# Predicted Effects of Fv Replacements at a MarR-Family Regulator Interface

The target was a winged helix-turn-helix transcriptional regulator of the MarR family, from Phyllobacteriaceae; proteins of this family bind DNA. The binder was an antibody Fv made of a VH and a VL chain.

Target sequence: MENQLGQLSKAIAFLAEFRKLDSEMQMQTALIFLLIAKDEGCSVRDLEQLTGLTSASCSRNVAALSDVGRKGNPGHNLVAVKVDADDRRQRNLFLTTKGRAVLASALEGFRNAD

Starting binder: VH: QVQLQESGAEVMKPGASVKISCKATGYSLATSSIEWVKQRPGHGLEWIGEIWSLYRLIYYNEKFKGKATFTADTSSNTAYMQLSSLTSEDSAVYYCARMFKGRSYWGQGTTLTVSS VL: DIELTQSPATLSVTPGDSVSLSCRASQSVQGFLHWYQQKSHESPRLLIKYATLSISGIPSRFSGSGSGTDFTLSINSVETEDFGMYFCQQEFAYPETFGGGTKLEIK

Predicted structure:
Amino acid sequence: MENQLGQLSKAIAFLAEFRKLDSEMQMQTALIFLLIAKDEGCSVRDLEQLTGLTSASCSRNVAALSDVGRKGNPGHNLVAVKVDADDRRQRNLFLTTKGRAVLASALEGFRNAD
Amino acid sequence: QVQLQESGAEVMKPGASVKISCKATGYSLATSSIEWVKQRPGHGLEWIGEIWSLYRLIYYNEKFKGKATFTADTSSNTAYMQLSSLTSEDSAVYYCARMFKGRSYWGQGTTLTVSS
Amino acid sequence: DIELTQSPATLSVTPGDSVSLSCRASQSVQGFLHWYQQKSHESPRLLIKYATLSISGIPSRFSGSGSGTDFTLSINSVETEDFGMYFCQQEFAYPETFGGGTKLEIK
């Protein structure tokens, strides 16, 4: 695409959607959200291996994205955490309706279908 | 129970068009993407592209631009791929596919035969 | 396009052998590589996602390793049901691409 200013505007708008939720949102929190969106039903263990984050860091980011939150701050309710049917220690991750709406808004500038 | 069910085999003449369907059950196409893959003996697997209808995103492999057209009907939970201006090179098995819950789901494949 | 080169093209083994199948990418795909099995007249089945991650319901004798450009699918103690075609797929860059496959056959 030859219009670099238009592409930068799309990237800025993308980031702005996450800043509406938390003006200081960490990049790894947004990254984890996107990885879950890409592979809904993935486990927290999958995210640890894919991102290289510690178990504690991954859990904090998932909590921030869920309805649980952390350290007195409410979560964003973008991700639902469900216990795996076969391994009760495993958590499987899905987007909520709000999560899908947020992602749709973030991707608006990139849409190319009606 | 997640399942992708494709339409049945087709025999077509050169120059015609065909529309292959991929009906999803057990999850909603409104919130997910569908990929389309071509398989010919001796040519392996070729990625045709994907559609993410909720986000209004479609990507076509450049090799298939003008050949393939993706649509989706969220009310029937069905994705479609239309192939136009058919030639013998389009004879293949066509799959729709989706990754969901840490697994991949594939349609059973639609065999297309283009012969004069 | 990112080319995926699988080797060997054919691997003849006896049940009980352990084998490794190679997939090499023409440029880095980081960890965005998947392994599939396809038996005759069947749709592909996902064995390993993101290079190394196991899939529920896939036997533990299948494992994946590698990142970047060099990837390996290992089958520890091949069983008769494992014979068929194996493909790698990258989804790091558009267009997504598949390797040419490795045929695993009985010796």
């Amino acid at each position: 695409m030859e219009n670099q200013l238009g592409q930068l505007s799309k990237a800025i708008a993308f980031l702005a959607e996450f800043r509406k939720l938390d003006s200081e949102m960490q990049m790894q929190t947004a990254l984890i959200f996107l990885l879950i969106a890409k592979d809904e039903g993935c486990s927290v263990r999958d995210l640890e291996q894919l991102t290289g984050l510690t178990s504690a860091s991954c859990s904090r980011n998932v909590a921030a994205l869920s309805d649980v939150g952390r350290k007195g701050n409410p979560g964003h309710n973008l991700v639902a955490v469900k216990v795996d049917a076969d391994d009760r220690r495993q958590r499987n991750l899905f987007l909520t309706t709000k999560g899908r709406a947020v992602l749709a808004s973030a991707l608006e500038g990139f849409r190319n279908a009606d | 129970q997640v399942q992708l069910q494709e339409s049945g085999a087709e025999v077509m003449k050169p120059g015609a068009s065909v529309k292959i369907s991929c009906k999803a059950t057990g999850y909603s196409l409104a919130t997910s993407s569908i990929e389309w893959v071509k398989q010919r003996p001796g040519h392996g697997l070729e990625w045709i592209g994907e559609i993410w209808s909720l986000y209004r995103l479609i990507y076509y492999n450049e090799k298939f631009k003008g050949k393939a057209t993706f649509t989706a009907d969220t009310s029937s939970n069905t994705a479609y791929m239309q192939l136009s201006s058919l030639t013998s090179e389009d004879s293949a098995v066509y799959y729709c596919a989706r990754m969901f819950k840490g697994r991949s789901y594939w349609g059973q494949g639609t065999t297309l035969t283009v012969s004069s | 396009d990112i080319e995926l080169t699988q080797s060997p093209a054919t691997l003849s083994v006896t049940p009980g052998d352990s084998v490794s199948l190679s997939c090499r990418a023409s440029q880095s795909v980081q960890g965005f590589l998947h392994w599939y099995q396809q038996k005759s007249h069947e749709s592909p089945r996902l064995l390993i996602k993101y290079a190394t991650l196991s899939i529920s319901g896939i036997p533990s004798r299948f494992s994946g390793s590698g990142s970047g450009t060099d990837f390996t699918l290992s089958i520890n103690s091949v069983e008769t049901e494992d014979f068929g075609m194996y493909f790698c797929q990258q989804e790091f860059a558009y267009p997504e691409t598949f390797g040419g496959g490795t045929k695993l056959e009985i010796k």

Residues are numbered sequentially along each chain shown. Structures and binding outcomes alike were computed from modelled complexes; nothing was measured.

The modelled site had two parts. VH lay mainly against a helix, where L54 and T31 packed on target R100, Y55 on target L103, A104 and L107, and L57 on target F110 and R111. VL covered target L35, K38 and L50 and the acidic residues D39 and D46, with K49 forming salt bridges to both acids. CDR-H3 reached between these regions, to target E40 and F94.

Each step below was compared with the incumbent, the best design up to that point.

## 1. VL E91D/A93L/E96Y

The E91D/A93L/E96Y variant of the binder was predicted to gain affinity, and it became the incumbent. All three replacements lay in CDR-L3. E91 had packed on target K38 and formed a salt bridge with it; D91 made a backbone H-bond to K38 instead. Y96 added an H-bond to K38, where E96 had made no steady contact. Position 93 touched nothing before or after. The new tyrosine contact may have contributed, but the three replacements were not separated.

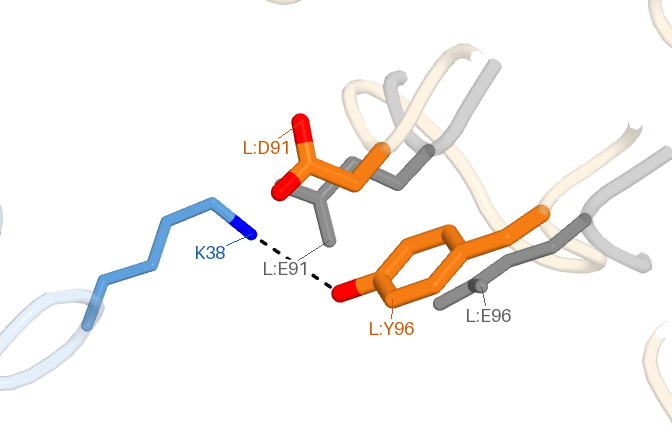
Close-up of VL E91D and E96Y with target K38; the old side chains are gray, the new ones orange and the target blue. Throughout, dashed lines are the polar contacts of just the one model drawn; the text counts only contacts that most of the models share.

## 2. VH F100W/K101N with VL T52A

Introduced into the binder, F100W/K101N/T52A gave a predicted affinity that was severely compromised, so the incumbent stayed. In CDR-H3, F100 had packed on target F94, whereas W100 packed on target D39. K101 had paired backbone to backbone with target E40 and packed on G41 and F94; N101 contacted only D39. In CDR-L2, T52 lost its H-bond to target Q49 on becoming alanine. The lost packing on F94 may have mattered, but the blame could not be assigned to one replacement.

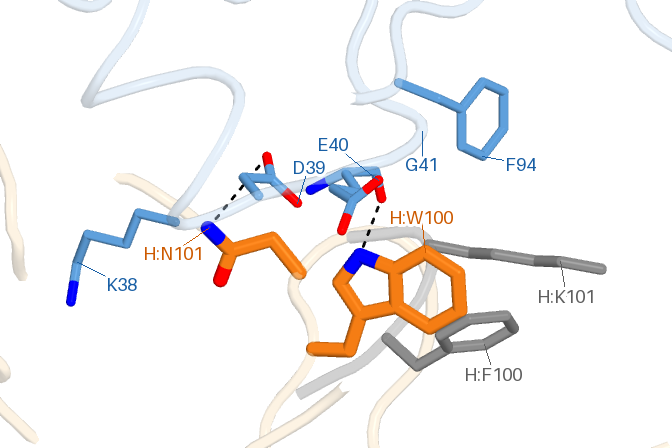
Close-up of VH K101N and F100W with target K38, D39, E40, G41 and F94, the old binder laid onto the new pose.

## 3. VL F32K

The F32K variant was predicted to engage the target far less strongly than the incumbent did, and it was dropped. F32, in CDR-L1, had packed on target L35, K38 and L50. K32 kept only the contact with L50. A likely reason is that a charged lysine replaced an apolar ring beside a leucine and a like-charged lysine.

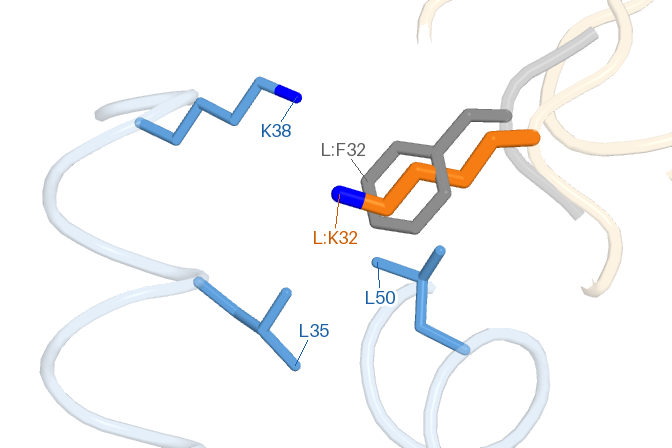
Close-up of VL F32K with target L35, K38 and L50.

## 4. VH T31I with VL G31N

When T31I/G31N was introduced into the incumbent, predicted binding to the target was improved, and both replacements were carried forward. In CDR-H1, residue 31 packed on target R100 before and after, with isoleucine offering a larger apolar surface. In CDR-L1, G31 had made only marginal contact with target L50, while the N31 side chain formed an H-bond to the backbone of target Q49 and packed on that residue. The new polar contact may have helped, although the two replacements were not tested apart.

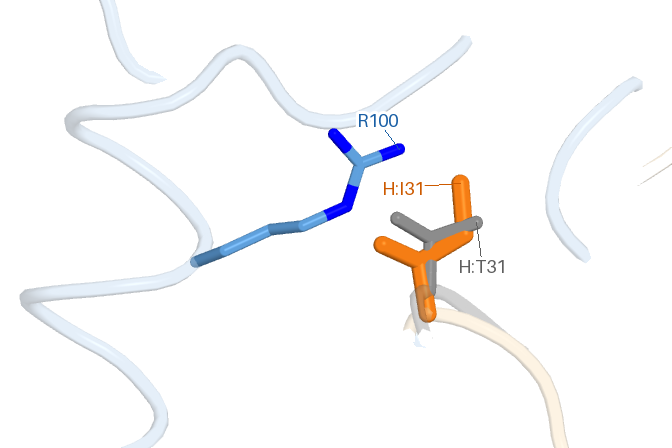
Close-up of VH T31I with target R100.

## 5. VH F100W

Entry for the F100W variant of this binder. Predicted verdict: improved binder, and the new incumbent. F100 had made only slight contact with target E40 in this version, and W100 packed on both D39 and E40. Nearby, VH R103 gained packing on target G41 and F94. The larger aromatic surface probably accounted for the gain. This step isolated a replacement that had also been present in step 2, which suggests that the earlier loss came from its companions or from the different background.

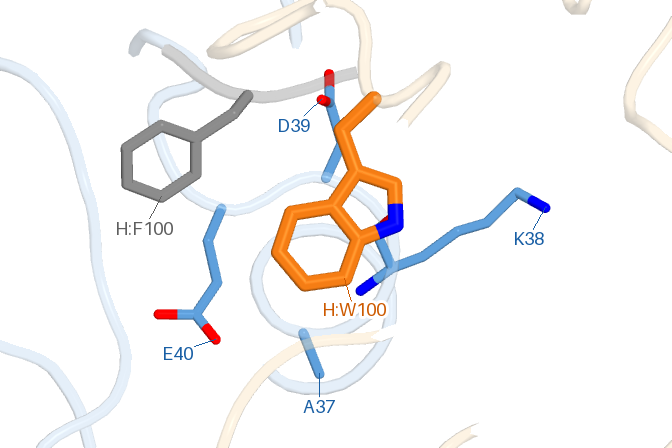
Close-up of VH F100W with target A37, K38, D39 and E40, the old binder laid onto the new pose.

## 6. VL K49N

The K49N variant of the binder was predicted to lose affinity, by a large margin, and K49 was retained. This framework lysine had formed a salt bridge with target D46. Asparagine carries no charge and could not replace that bridge, which probably explains much of the loss. The model gave no reliable placement for N49, so its own contacts remained unknown.

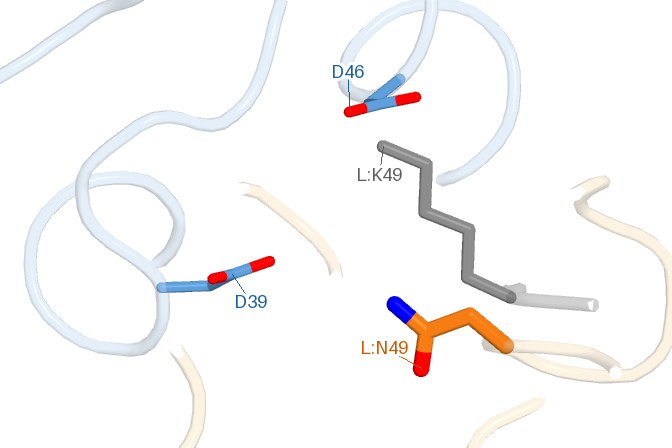
Close-up of VL K49N with target D39 and D46.

## 7. VH I31W

Introduced into the binder, I31W gave a predicted affinity that was badly compromised, and I31 stayed. W31 still packed on target R100, as I31 had. The changes appeared in CDR-H3: W100 no longer packed on target D39, and K101 exchanged its backbone H-bond to D39 for backbone pairing with E40. VL K49 even gained a salt bridge with D39. Tryptophan may have been too bulky here, but the contacts did not fully explain so large a loss.

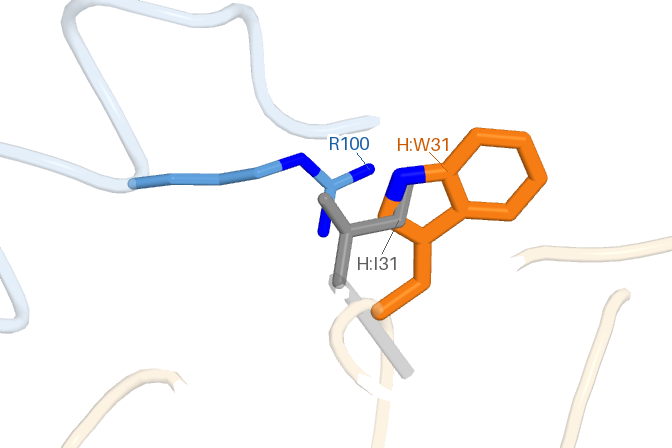
Close-up of VH I31W with target R100.

## 8. VH Y55A/I58H

The Y55A/I58H variant was predicted to engage the target much less strongly than the incumbent did, and it was rejected. Both positions lay in CDR-H2. Y55 had packed on target L103, A104 and L107, and I58 had made a backbone H-bond to target N112. Neither new residue could be placed with confidence. Alanine is too small to replace the tyrosine ring's contact surface, a plausible cause of the loss, though the share due to I58H was unresolved.

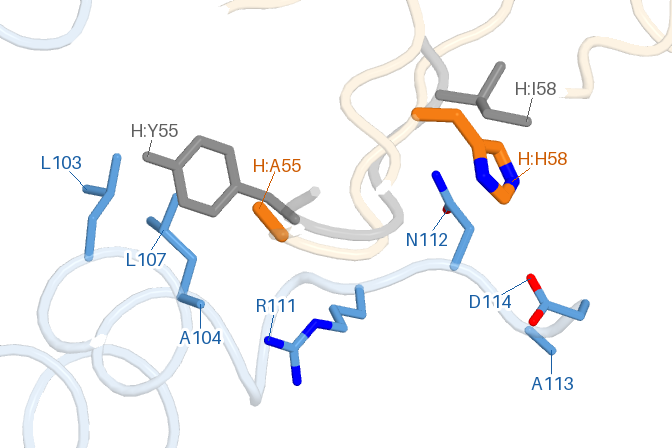
Close-up of VH Y55A and I58H with target L103, A104, L107, R111, N112, A113 and D114.

## 9. VL F32Y

When F32Y was introduced into the incumbent, predicted binding to the target was weakened, less drastically than with F32K, and F32 was kept. Y32 packed on target L50 but no longer on L35 or K38, the same two contacts that K32 had lacked. VL Y96 also lost its H-bond to K38, while D91 gained a salt bridge with that lysine. The added hydroxyl probably suited the apolar surroundings of L35 poorly.

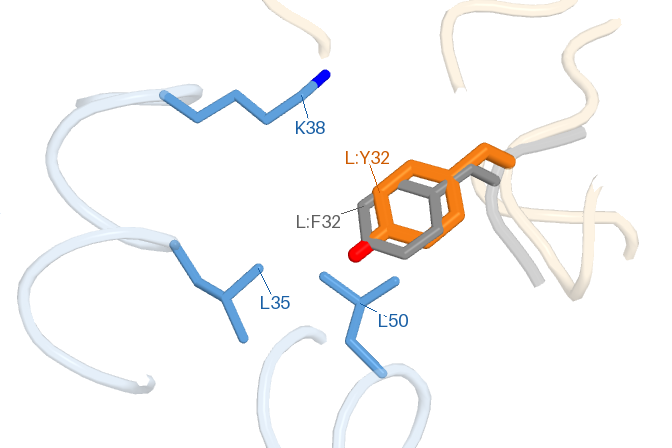
Close-up of VL F32Y with target L35, K38 and L50.

## 10. VH G102Q with VL Y50R

Entry for the G102Q/Y50R variant of this binder. Predicted verdict: strongly impaired binder, not carried forward. G102, in CDR-H3, had made a backbone H-bond to target D39. Y50, in CDR-L2, had formed H-bonds to D39 and, through its backbone, to Q49, while packing on D46 and L50. Neither replacement had a dependable modelled position, so the contacts could not show which one was responsible.

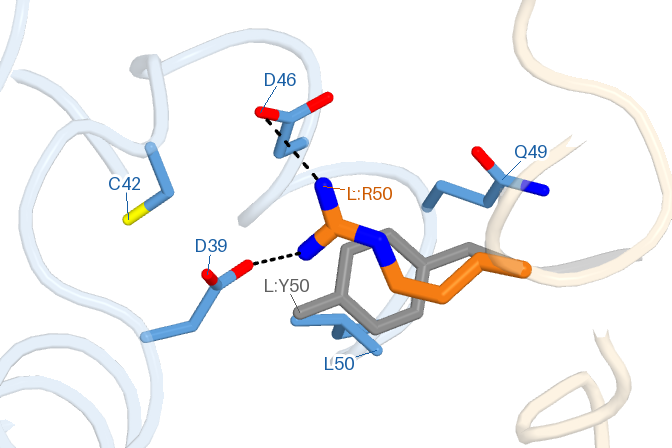
Close-up of VL Y50R with target D39, C42, D46, Q49 and L50.

## 11. VH R56G/K101N

The R56G/K101N variant of the binder was predicted to lose affinity heavily, and the incumbent stood. R56 had packed on target R111 despite their like charges; G56 kept only the backbone pairing with N112. N101 packed on target D39 but lacked the backbone H-bond K101 had made there. G102 lost its own H-bond to D39, and R103 its packing on F94. Lost side-chain surface at position 56 may have contributed, but the pair was not separated.

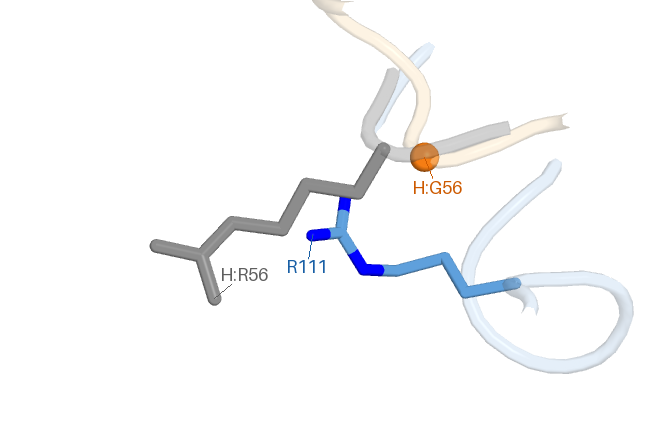
Close-up of VH R56G with target R111.

## 12. VH L57I with VL N31D

Introduced into the binder, L57I/N31D gave a predicted affinity that was greatly compromised, so neither replacement was kept. L57 had packed on target F110 and R111, and the N31 side chain had held its H-bond to the Q49 backbone. Both new residues lacked a trustworthy pose. The contacts therefore gave no explanation, and the cause stayed open.

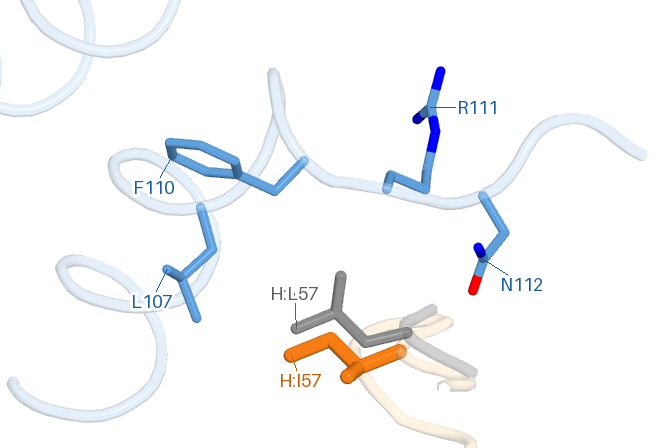
Close-up of VH L57I with target L107, F110, R111 and N112, the variant laid onto the earlier design's pose.

## 13. VH Y55W/R56Q/W100Q

The Y55W/R56Q/W100Q variant was predicted to engage the target far less strongly than the incumbent did, and it was discarded. W55 retained the packing on target L103, A104 and L107. Q56 made only faint contact with R111 and N112. Q100 formed an H-bond to the backbone of K38 and packed on K38 and D39, losing the contact with E40. Loss of the aromatic surface at position 100 was one possible cause among three replacements.

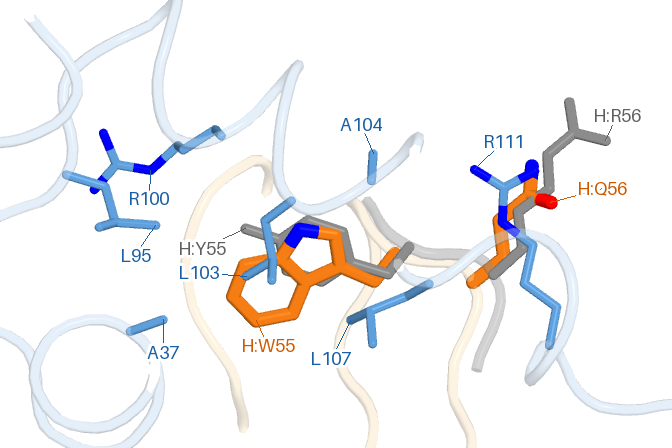
Close-up of VH Y55W and R56Q with target A37, L95, R100, L103, A104, L107 and R111.

## 14. VH R56Q/G102S

When R56Q/G102S was introduced into the incumbent, predicted binding to the target was left essentially unchanged, and the incumbent was retained. Q56 kept the packing on R111 and the backbone pairing with N112, and added an H-bond to R111. S102 kept the backbone H-bond to target D39, gained another H-bond there and packed on G41 and C42. Against this, W100 lost its packing on D39 and R103 its packing on G41. These gains and losses may have cancelled out.

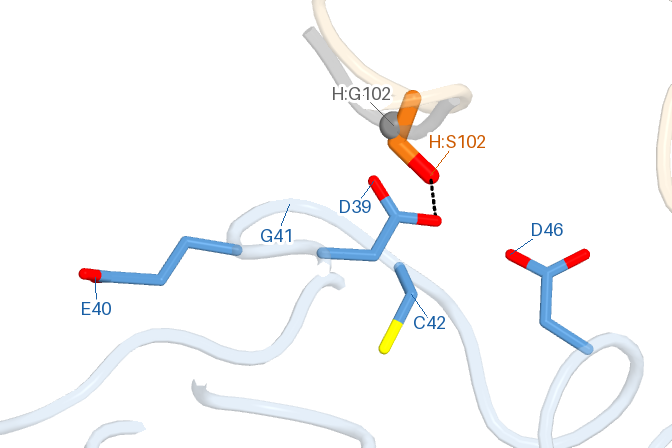
Close-up of VH G102S with target D39, E40, G41, C42 and D46.

## 15. VH G102M

Entry for the G102M variant of this binder. Predicted verdict: severely impaired binder, with G102 kept. M102 packed on target D39, C42 and D46, but the backbone H-bond to D39 disappeared. I31 no longer packed on R100, nor W100 on D39. The long side chain was probably too large for a place that had held glycine.

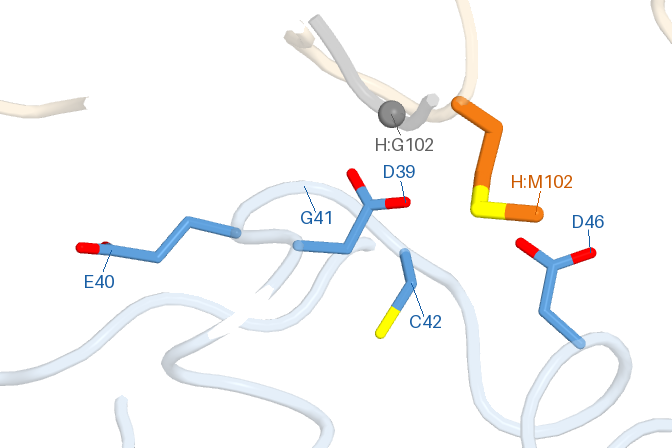
Close-up of VH G102M with target D39, E40, G41, C42 and D46.

## 16. VH Y55L

The Y55L variant of the binder was predicted to lose affinity by a wide margin, and Y55 was kept. L55 still packed on target L103 and A104 but not on L107. Other contacts went too: R56 pairing with N112, L57 packing on F110 and W100 packing on D39. Leucine is apolar but lacks the aromatic ring, which probably mattered here.

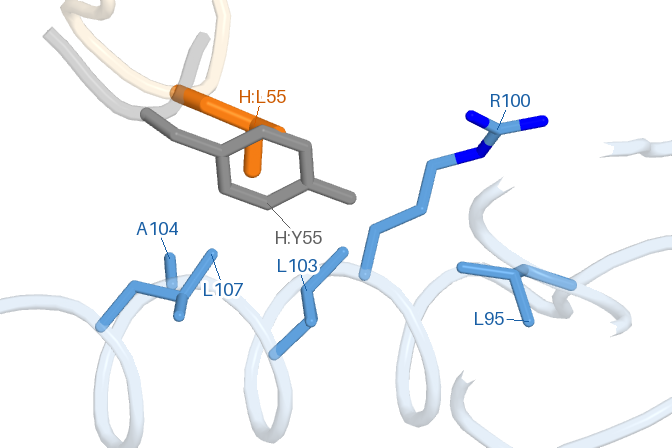
Close-up of VH Y55L with target L95, R100, L103, A104 and L107.

## Final design

The best design was the one reached at step 5, carrying VH T31I/F100W and VL G31N/E91D/A93L/E96Y. It was predicted to bind far better than the starting binder.

Final binder: VH: QVQLQESGAEVMKPGASVKISCKATGYSLAISSIEWVKQRPGHGLEWIGEIWSLYRLIYYNEKFKGKATFTADTSSNTAYMQLSSLTSEDSAVYYCARMWKGRSYWGQGTTLTVSS VL: DIELTQSPATLSVTPGDSVSLSCRASQSVQNFLHWYQQKSHESPRLLIKYATLSISGIPSRFSGSGSGTDFTLSINSVETEDFGMYFCQQDFLYPYTFGGGTKLEIK

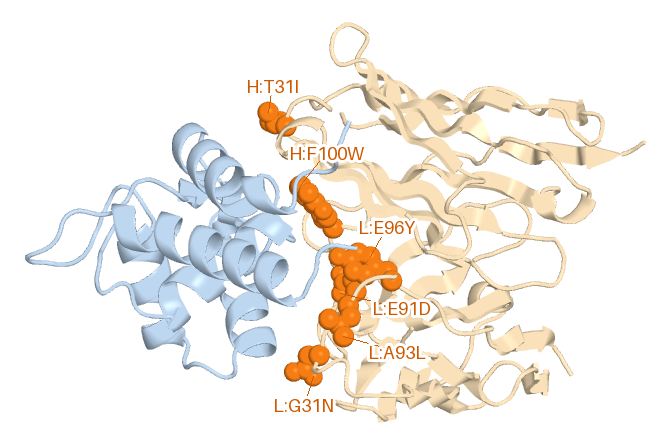
The whole final complex, target pale blue and binder pale orange, with side chains that differ from the start shown as orange spheres.

## What this target wants from a binder

The predictions favored an aromatic residue at VH 55, against target L103, A104 and L107. Leucine alone failed there, and alanine failed alongside I58H. Tryptophan kept the contacts, but its value was hidden by two other replacements.

At VL 32 they favored phenylalanine, an apolar ring beside target L35, K38 and L50; a hydroxyl cost affinity and a positive charge cost more. VL 49 called for a positive charge facing target D46, and neutral asparagine was a poor substitute.

In CDR-H3, tryptophan at VH 100 was favored over phenylalanine against target D39 and E40. VH 102 favored a small residue near D39: glycine served, serine was tolerated alongside R56Q, and methionine was strongly disfavored. K101N is best treated with caution, since both combinations containing it failed, though it was never tested alone.

At VH 31, isoleucine beside target R100 came with a gain shared with VL G31N, whereas tryptophan was clearly disfavored. The CDR-L3 replacements around target K38 also helped only as a group, so their separate worth is unknown. VH 56 did not appear to need its arginine, given the neutral result with glutamine, but that too rested on a paired replacement.